Biochemist: The target is a bacterial DUF4019 domain-containing protein: MNEHDGQVDEARAAAEAWLAWVDRGDAHEAWRRASELFRRMVSEEKWRESLERAQLPVGRAVSRTFRSGTYTTELPGAPDGEYVVLEYATTFERKRNGVETVTMQREADGEWRLSGYYIR

The starting design is a 63-residue minibinder: MTQKEKILEYVKSQGFKVLSTKVEPADPDDPELKKLTVKTDEAYLIFQYKEDEGSVLVTSEPL

Computed backbone of the complex, before any changes:
Amino acid sequence: MNEHDGQVDEARAAAEAWLAWVDRGDAHEAWRRASELFRRMVSEEKWRESLERAQLPVGRAVSRTFRSGTYTTELPGAPDGEYVVLEYATTFERKRNGVETVTMQREADGEWRLSGYYIR
Amino acid sequence: MTQKEKILEYVKSQGFKVLSTKVEPADPDDPELKKLTVKTDEAYLIFQYKEDEGSVLVTSEPL
Repeated sequence: MNEHDGQVDEARAAAEAWLAWVDRGDAHEAWRRASELFRRMVSEEKWRESLERAQLPVGRAVSRTFRSGTYTTELPGAPDGEYVVLEYATTFERKRNGVETVTMQREADGEWRLSGYYIR
Repeated sequence: MTQKEKILEYVKSQGFKVLSTKVEPADPDDPELKKLTVKTDEAYLIFQYKEDEGSVLVTSEPL
């Protein structure tokens, strides 16, 4: 049992709530619920564009299985803070063996919020 | 370390092979904001960053 399993569990719950907005195609709510850092660095319009480019070739997520979560306070390129990098095995409409990586950032109010997302 | 160098350290830590990079202005109204596109062996990874404020990974695009 890892000493950070509680933080990973909390970040996972937040990530899956956030992913539900992505799964519905609601780029607006996904952006609004992202971290302050993410919203400051990426406009809603750039986020919408980027998400569309990421999703178009693979389609919507059909099923998702949690694989791992890694707690760290040293995430290269990110400001000082607490992060959890989560990996999911995800079947998409046009890609059976996709991987979603979701980075959650703990904000000053104690909540975990989205600070990175990619499909590989 | 520059922000670009930190981002590449992150990309390699995630198991990607870095093939090439491109930096360009992300927003004409904010000259400090940069877009870094990292071409990897599996995808393009798209970051936005400011040198003194850090970076975020926005998302990916297929090769």

How does it sit?

Structural biologist: Every structure and binding effect here is computed, not measured. The binder's fourth strand runs along the target, hydrogen bonding to the backbone of target G77, Y117 and I119. Its first helix lies against the target's L75 to G77 loop, while binder Q14, F16 and L45 gather around target Y118.

Biochemist: What does S60->N do in the fourth strand?

Structural biologist: Predicted binding is essentially unchanged. Like serine, asparagine hydrogen bonds to the backbone of target I119 and rests against Y118. It adds packing against I119, but the start remains the working design.

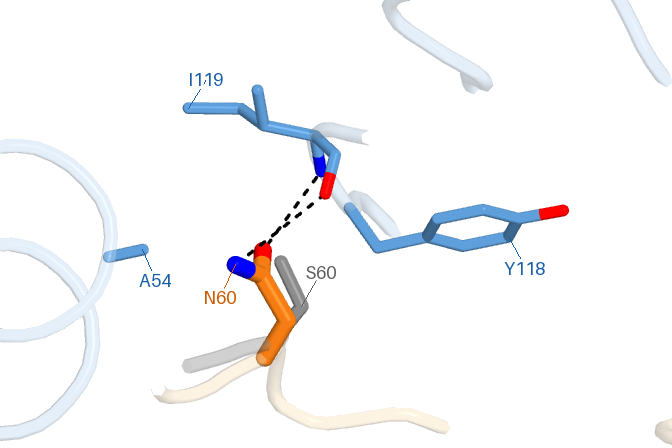
S60->N beside target A54, Y118 and I119, with the old side chain gray, the new one orange and target residues blue. Only one of the repeated predictions is pictured each time, with dashes for its possible hydrogen bonds; a bond that most other predictions lack is treated as absent in the text.

Biochemist: And F16->Y, in a binder loop?

Structural biologist: Computed binding goes down sharply, so phenylalanine stays. It lies against target Y118 and R120. Tyrosine hydrogen bonds to both, but loses the Y118 packing, and binder Q14 loses its bonds to the same pair. The added hydroxyl seems to disrupt a better arrangement.

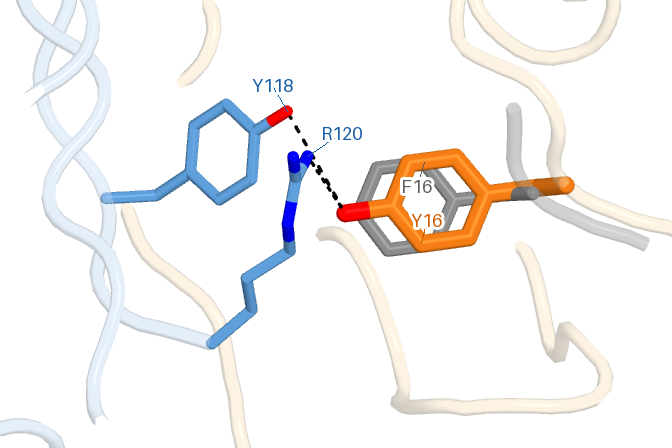
F16->Y with target Y118 and R120.

Biochemist: What about Q48->H in the third strand?

Structural biologist: That is a predicted gain, and it enters the working design. Histidine keeps glutamine's hydrogen bond to the backbone of target M41 and also nestles against M41 and V42. Its ring probably supplies a packing surface without sacrificing the polar contact.

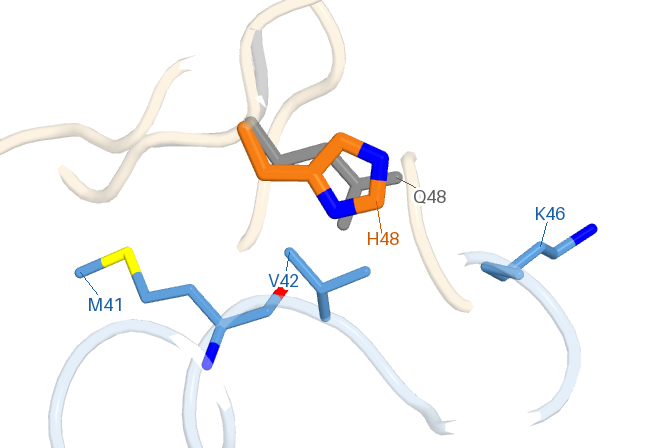
Q48->H with target M41, V42 and K46.

Biochemist: With H48 in place, how does S60->N fare?

Structural biologist: Computed binding holds level, and the edit is left out. The bond to target I119 persists, and extra contact with A54 and I119 brings no evident benefit.

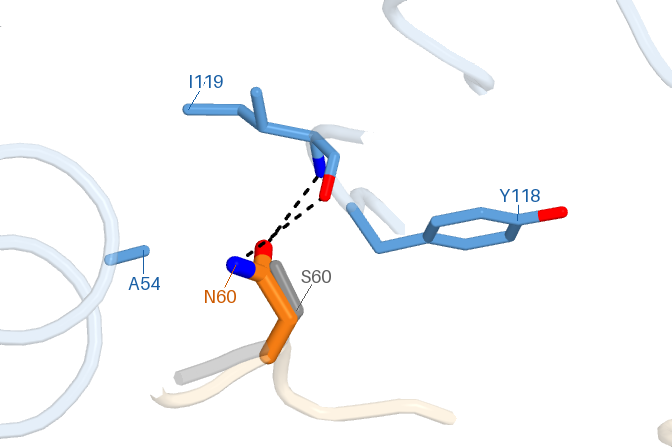
S60->N with target A54, Y118 and I119.

Biochemist: What happens with Q3->R in the first helix?

Structural biologist: The modelled interaction is about as strong as before, so Q3 stays. Either side chain hydrogen bonds to the backbone of target G77. Arginine also leans on that glycine while binder K6 stops doing so, perhaps an even trade.

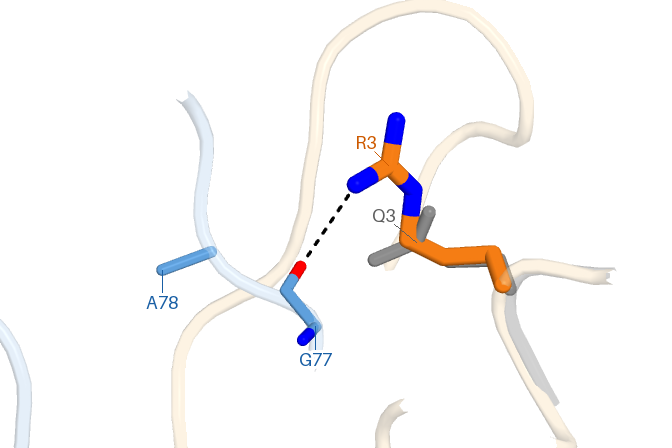
Q3->R with target G77 and A78.

Biochemist: Suppose a candidate combines L45->F in the third strand with P62->L near the binder's end?

Structural biologist: It suffers a large predicted loss, and neither edit is kept. Position 45 still meets target Y118, and L62 reaches beyond target P57 to K95 and R120. However, binder Q14 loses its bonds to Y118 and R120. Crowding is plausible, but neither edit can be singled out.

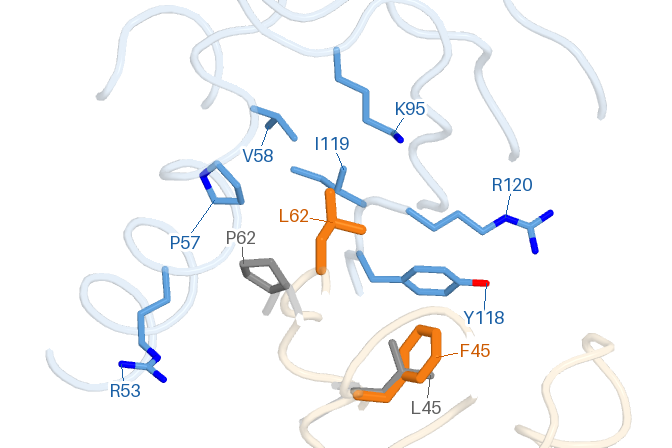
L45->F and P62->L amid target residues including P57, K95, Y118 and R120.

Biochemist: How about K35->E in the second strand, together with S60->N?

Structural biologist: Predicted binding is improved, and both join the working design. K35 has no steady target contact, whereas glutamate forms a salt bridge with target K46. N60 keeps the bond to target I119. Since S60->N alone is neutral on this same design, the new charge pair is the likelier cause, though the edits could cooperate.

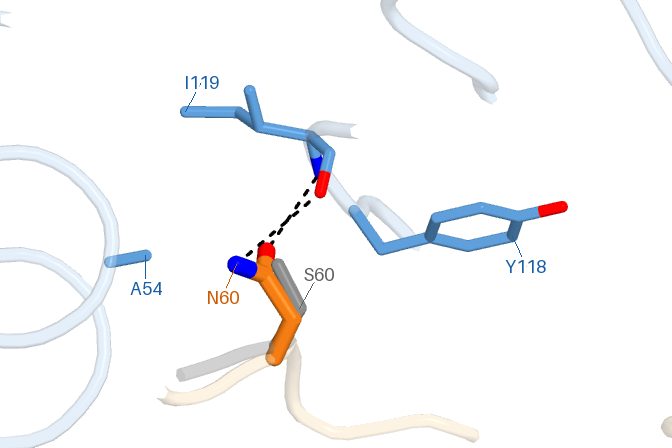
S60->N from this pair, with target A54, Y118 and I119.

Biochemist: What does E61->P do in the fourth strand?

Structural biologist: The modelled interaction gets much weaker, so E61 remains. Proline still touches target R53 but cannot make glutamate's salt bridge. It also restricts the backbone and lacks an amide hydrogen, which may suit this strand poorly.

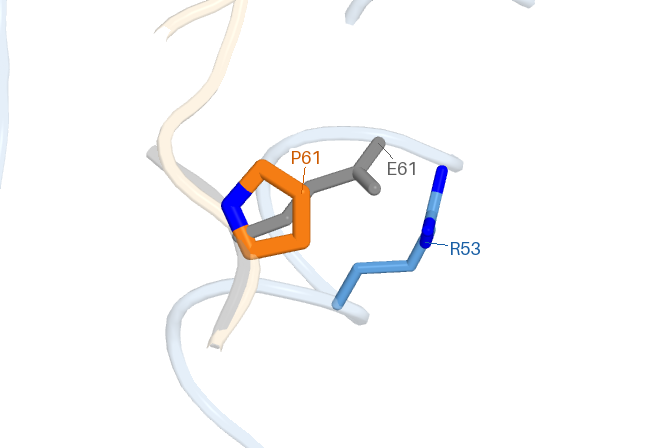
E61->P with target R53.

Biochemist: And Y10->L with Q14->N, both in the first helix?

Structural biologist: Computed binding falls steeply, and the pair is discarded. Tyrosine covers target L75 and P76, while leucine reaches only P76. Asparagine, a carbon shorter than glutamine, loses the bonds to target Y118 and R120 and finds no steady partner. Lost reach at either position could be responsible.

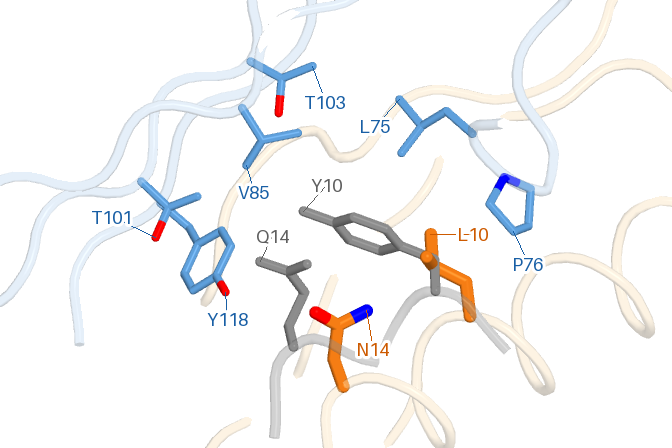
Y10->L and Q14->N with target residues including L75, P76 and Y118.

Biochemist: What comes of S55->A in the fourth strand?

Structural biologist: There is no real predicted change, and serine is retained. Alanine gives up the hydroxyl's bond to target G77, but the bond between their backbones survives, suggesting the hydroxyl is dispensable.

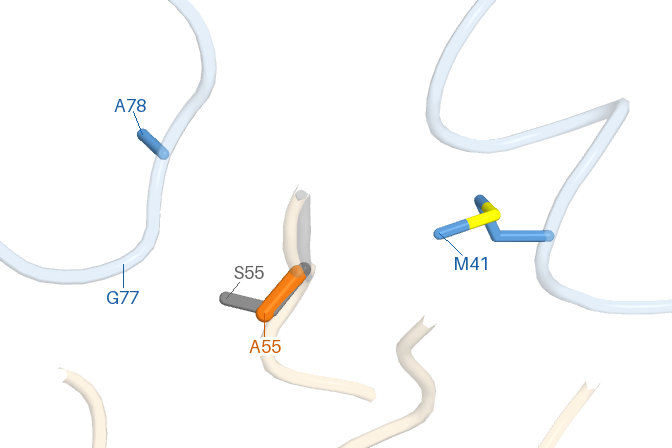
S55->A with target M41, G77 and A78.

Biochemist: Back in the first helix, what about K6->V?

Structural biologist: Predicted binding is reduced, so lysine stays. It lies against target G77, whereas valine meets P76. Binder E9 loses touch with P76, and Q14 loses its bond to target Y118. The short, branched side chain may shift how the helix sits.

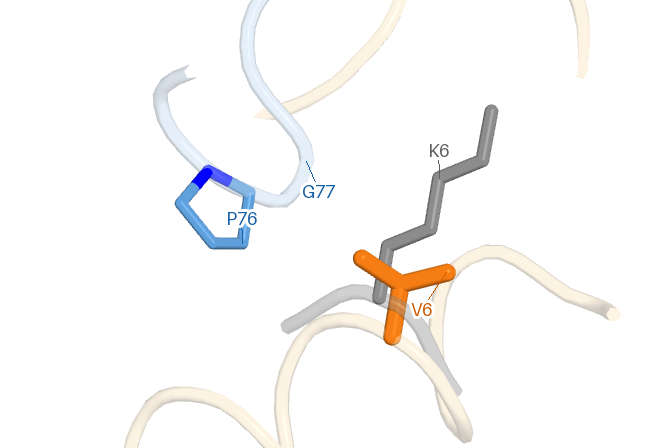
K6->V with target P76 and G77.

Biochemist: How does L57->N fare in the fourth strand?

Structural biologist: Computed binding goes up, and the working design takes it. Leucine rests against target G116, Y117 and Y118. Asparagine keeps the G116 contact and hydrogen bonds to the backbone of Y117. Binder T59 meanwhile switches its bond from Y117 to the backbone of target S50 and settles against W47. This stretch of target backbone appears to suit a polar partner.

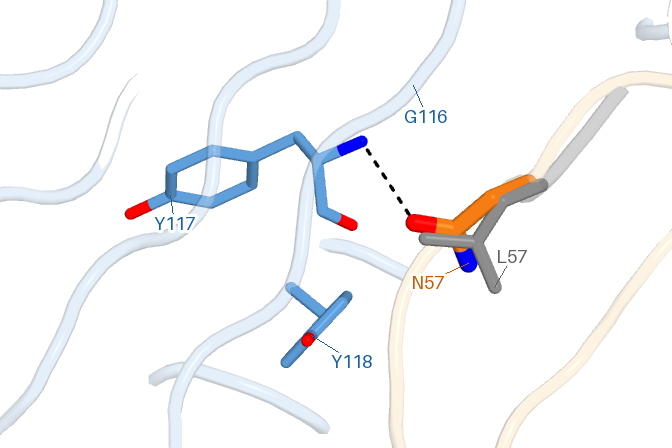
L57->N with target G116, Y117 and Y118.

Biochemist: What if Y10->V in the helix accompanies E53->V in the fourth strand?

Structural biologist: The predicted loss is large, and both are dropped. V10 keeps target P76 but misses L75. V53 only grazes the target, where glutamate makes a salt bridge with R40. Either loss could matter, and this candidate cannot separate them.

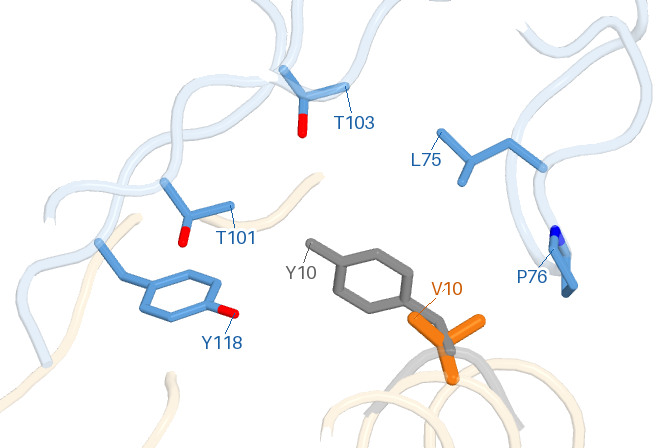
Y10->V with target residues including L75, P76 and Y118.

Biochemist: And E9->W in the helix with N60->F?

Structural biologist: The modelled interaction gets far weaker, so neither carries forward. Tryptophan touches target P76, just as glutamate does. Phenylalanine still lies against target Y118 and I119, but loses the A54 contact and the bond to I119's backbone. That bond is a suspect, although tryptophan may contribute too.

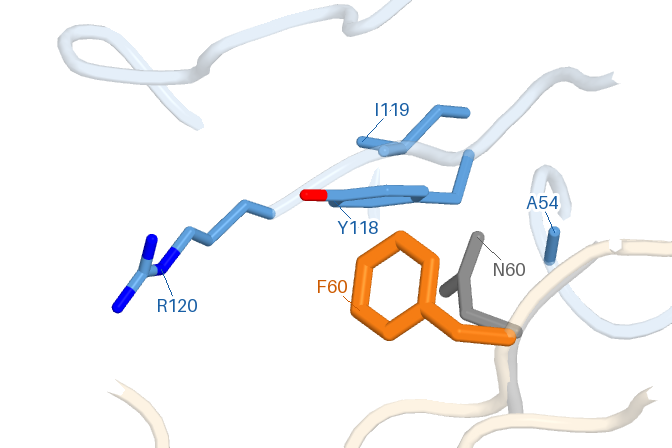
N60->F with target A54, Y118, I119 and R120.

Biochemist: What does N60->L do by itself?

Structural biologist: Predicted binding is greatly reduced, and asparagine stays. Leucine is similar in size but retains only the contact with target Y118. Serine and asparagine both bond to I119's backbone, while leucine and phenylalanine do not, so this position probably needs a hydrogen-bonding side chain.

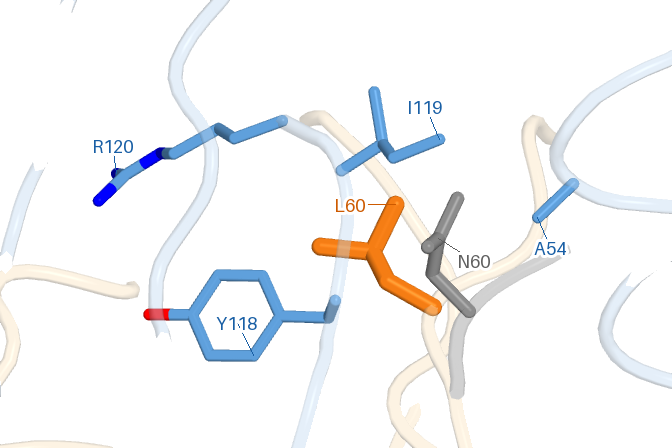
N60->L with target A54, Y118, I119 and R120.

Biochemist: How about the charge reversal E61->R?

Structural biologist: Computed binding stays about the same, and the working design keeps glutamate. Arginine still lies along target R53, with like charges replacing the salt bridge. That bridge therefore seems to matter little, which points to backbone effects as the explanation for proline's result here.

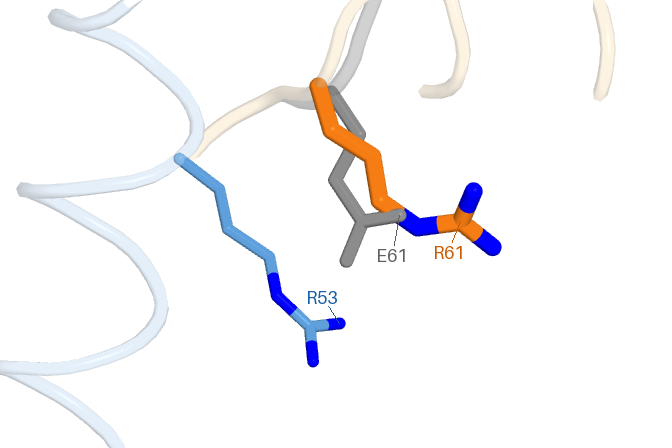
E61->R with target R53.

Biochemist: Which design comes out best overall?

Structural biologist: The one carrying K35->E, Q48->H, L57->N and S60->N. Its predicted binding is far better than the start's, and its interface is modelled with confidence.

Its sequence is: MTQKEKILEYVKSQGFKVLSTKVEPADPDDPELKELTVKTDEAYLIFHYKEDEGSVNVTNEPL

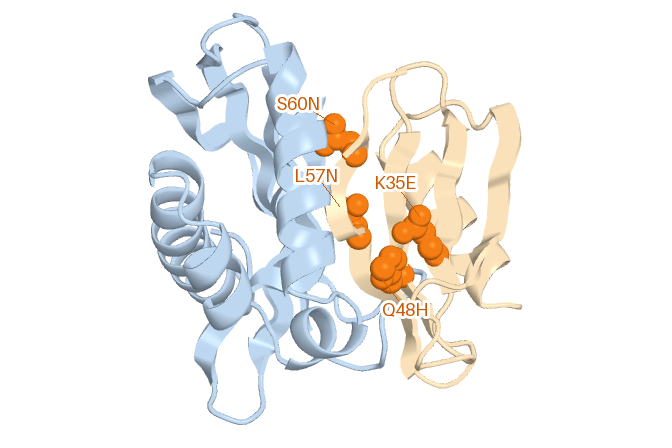
The whole final complex, with the target pale blue, the binder pale orange and side chains that differ from the start as orange spheres.

Biochemist: So what does this target want from a binder?

Structural biologist: The predictions favor a fourth strand that offers polar side chains to the target's backbone: asparagine at binder position 57 for Y117, and asparagine or serine at 60 for I119. They also favor histidine at 48 against target M41 and V42, and probably glutamate at 35 opposite target K46.

Around target Y118 and R120, they favor keeping binder Q14 and F16, since every candidate that breaks Q14's bond to Y118 shows a predicted loss. The target's L75 to G77 loop seems best served by a long side chain at binder position 6 and tyrosine at 10, though the evidence for Y10 comes only from paired edits.

Binder positions 3, 55 and 61 tolerate some change. What the predictions discourage is proline at 61, a hydrophobic side chain at 60, tyrosine at 16 and valine at 6.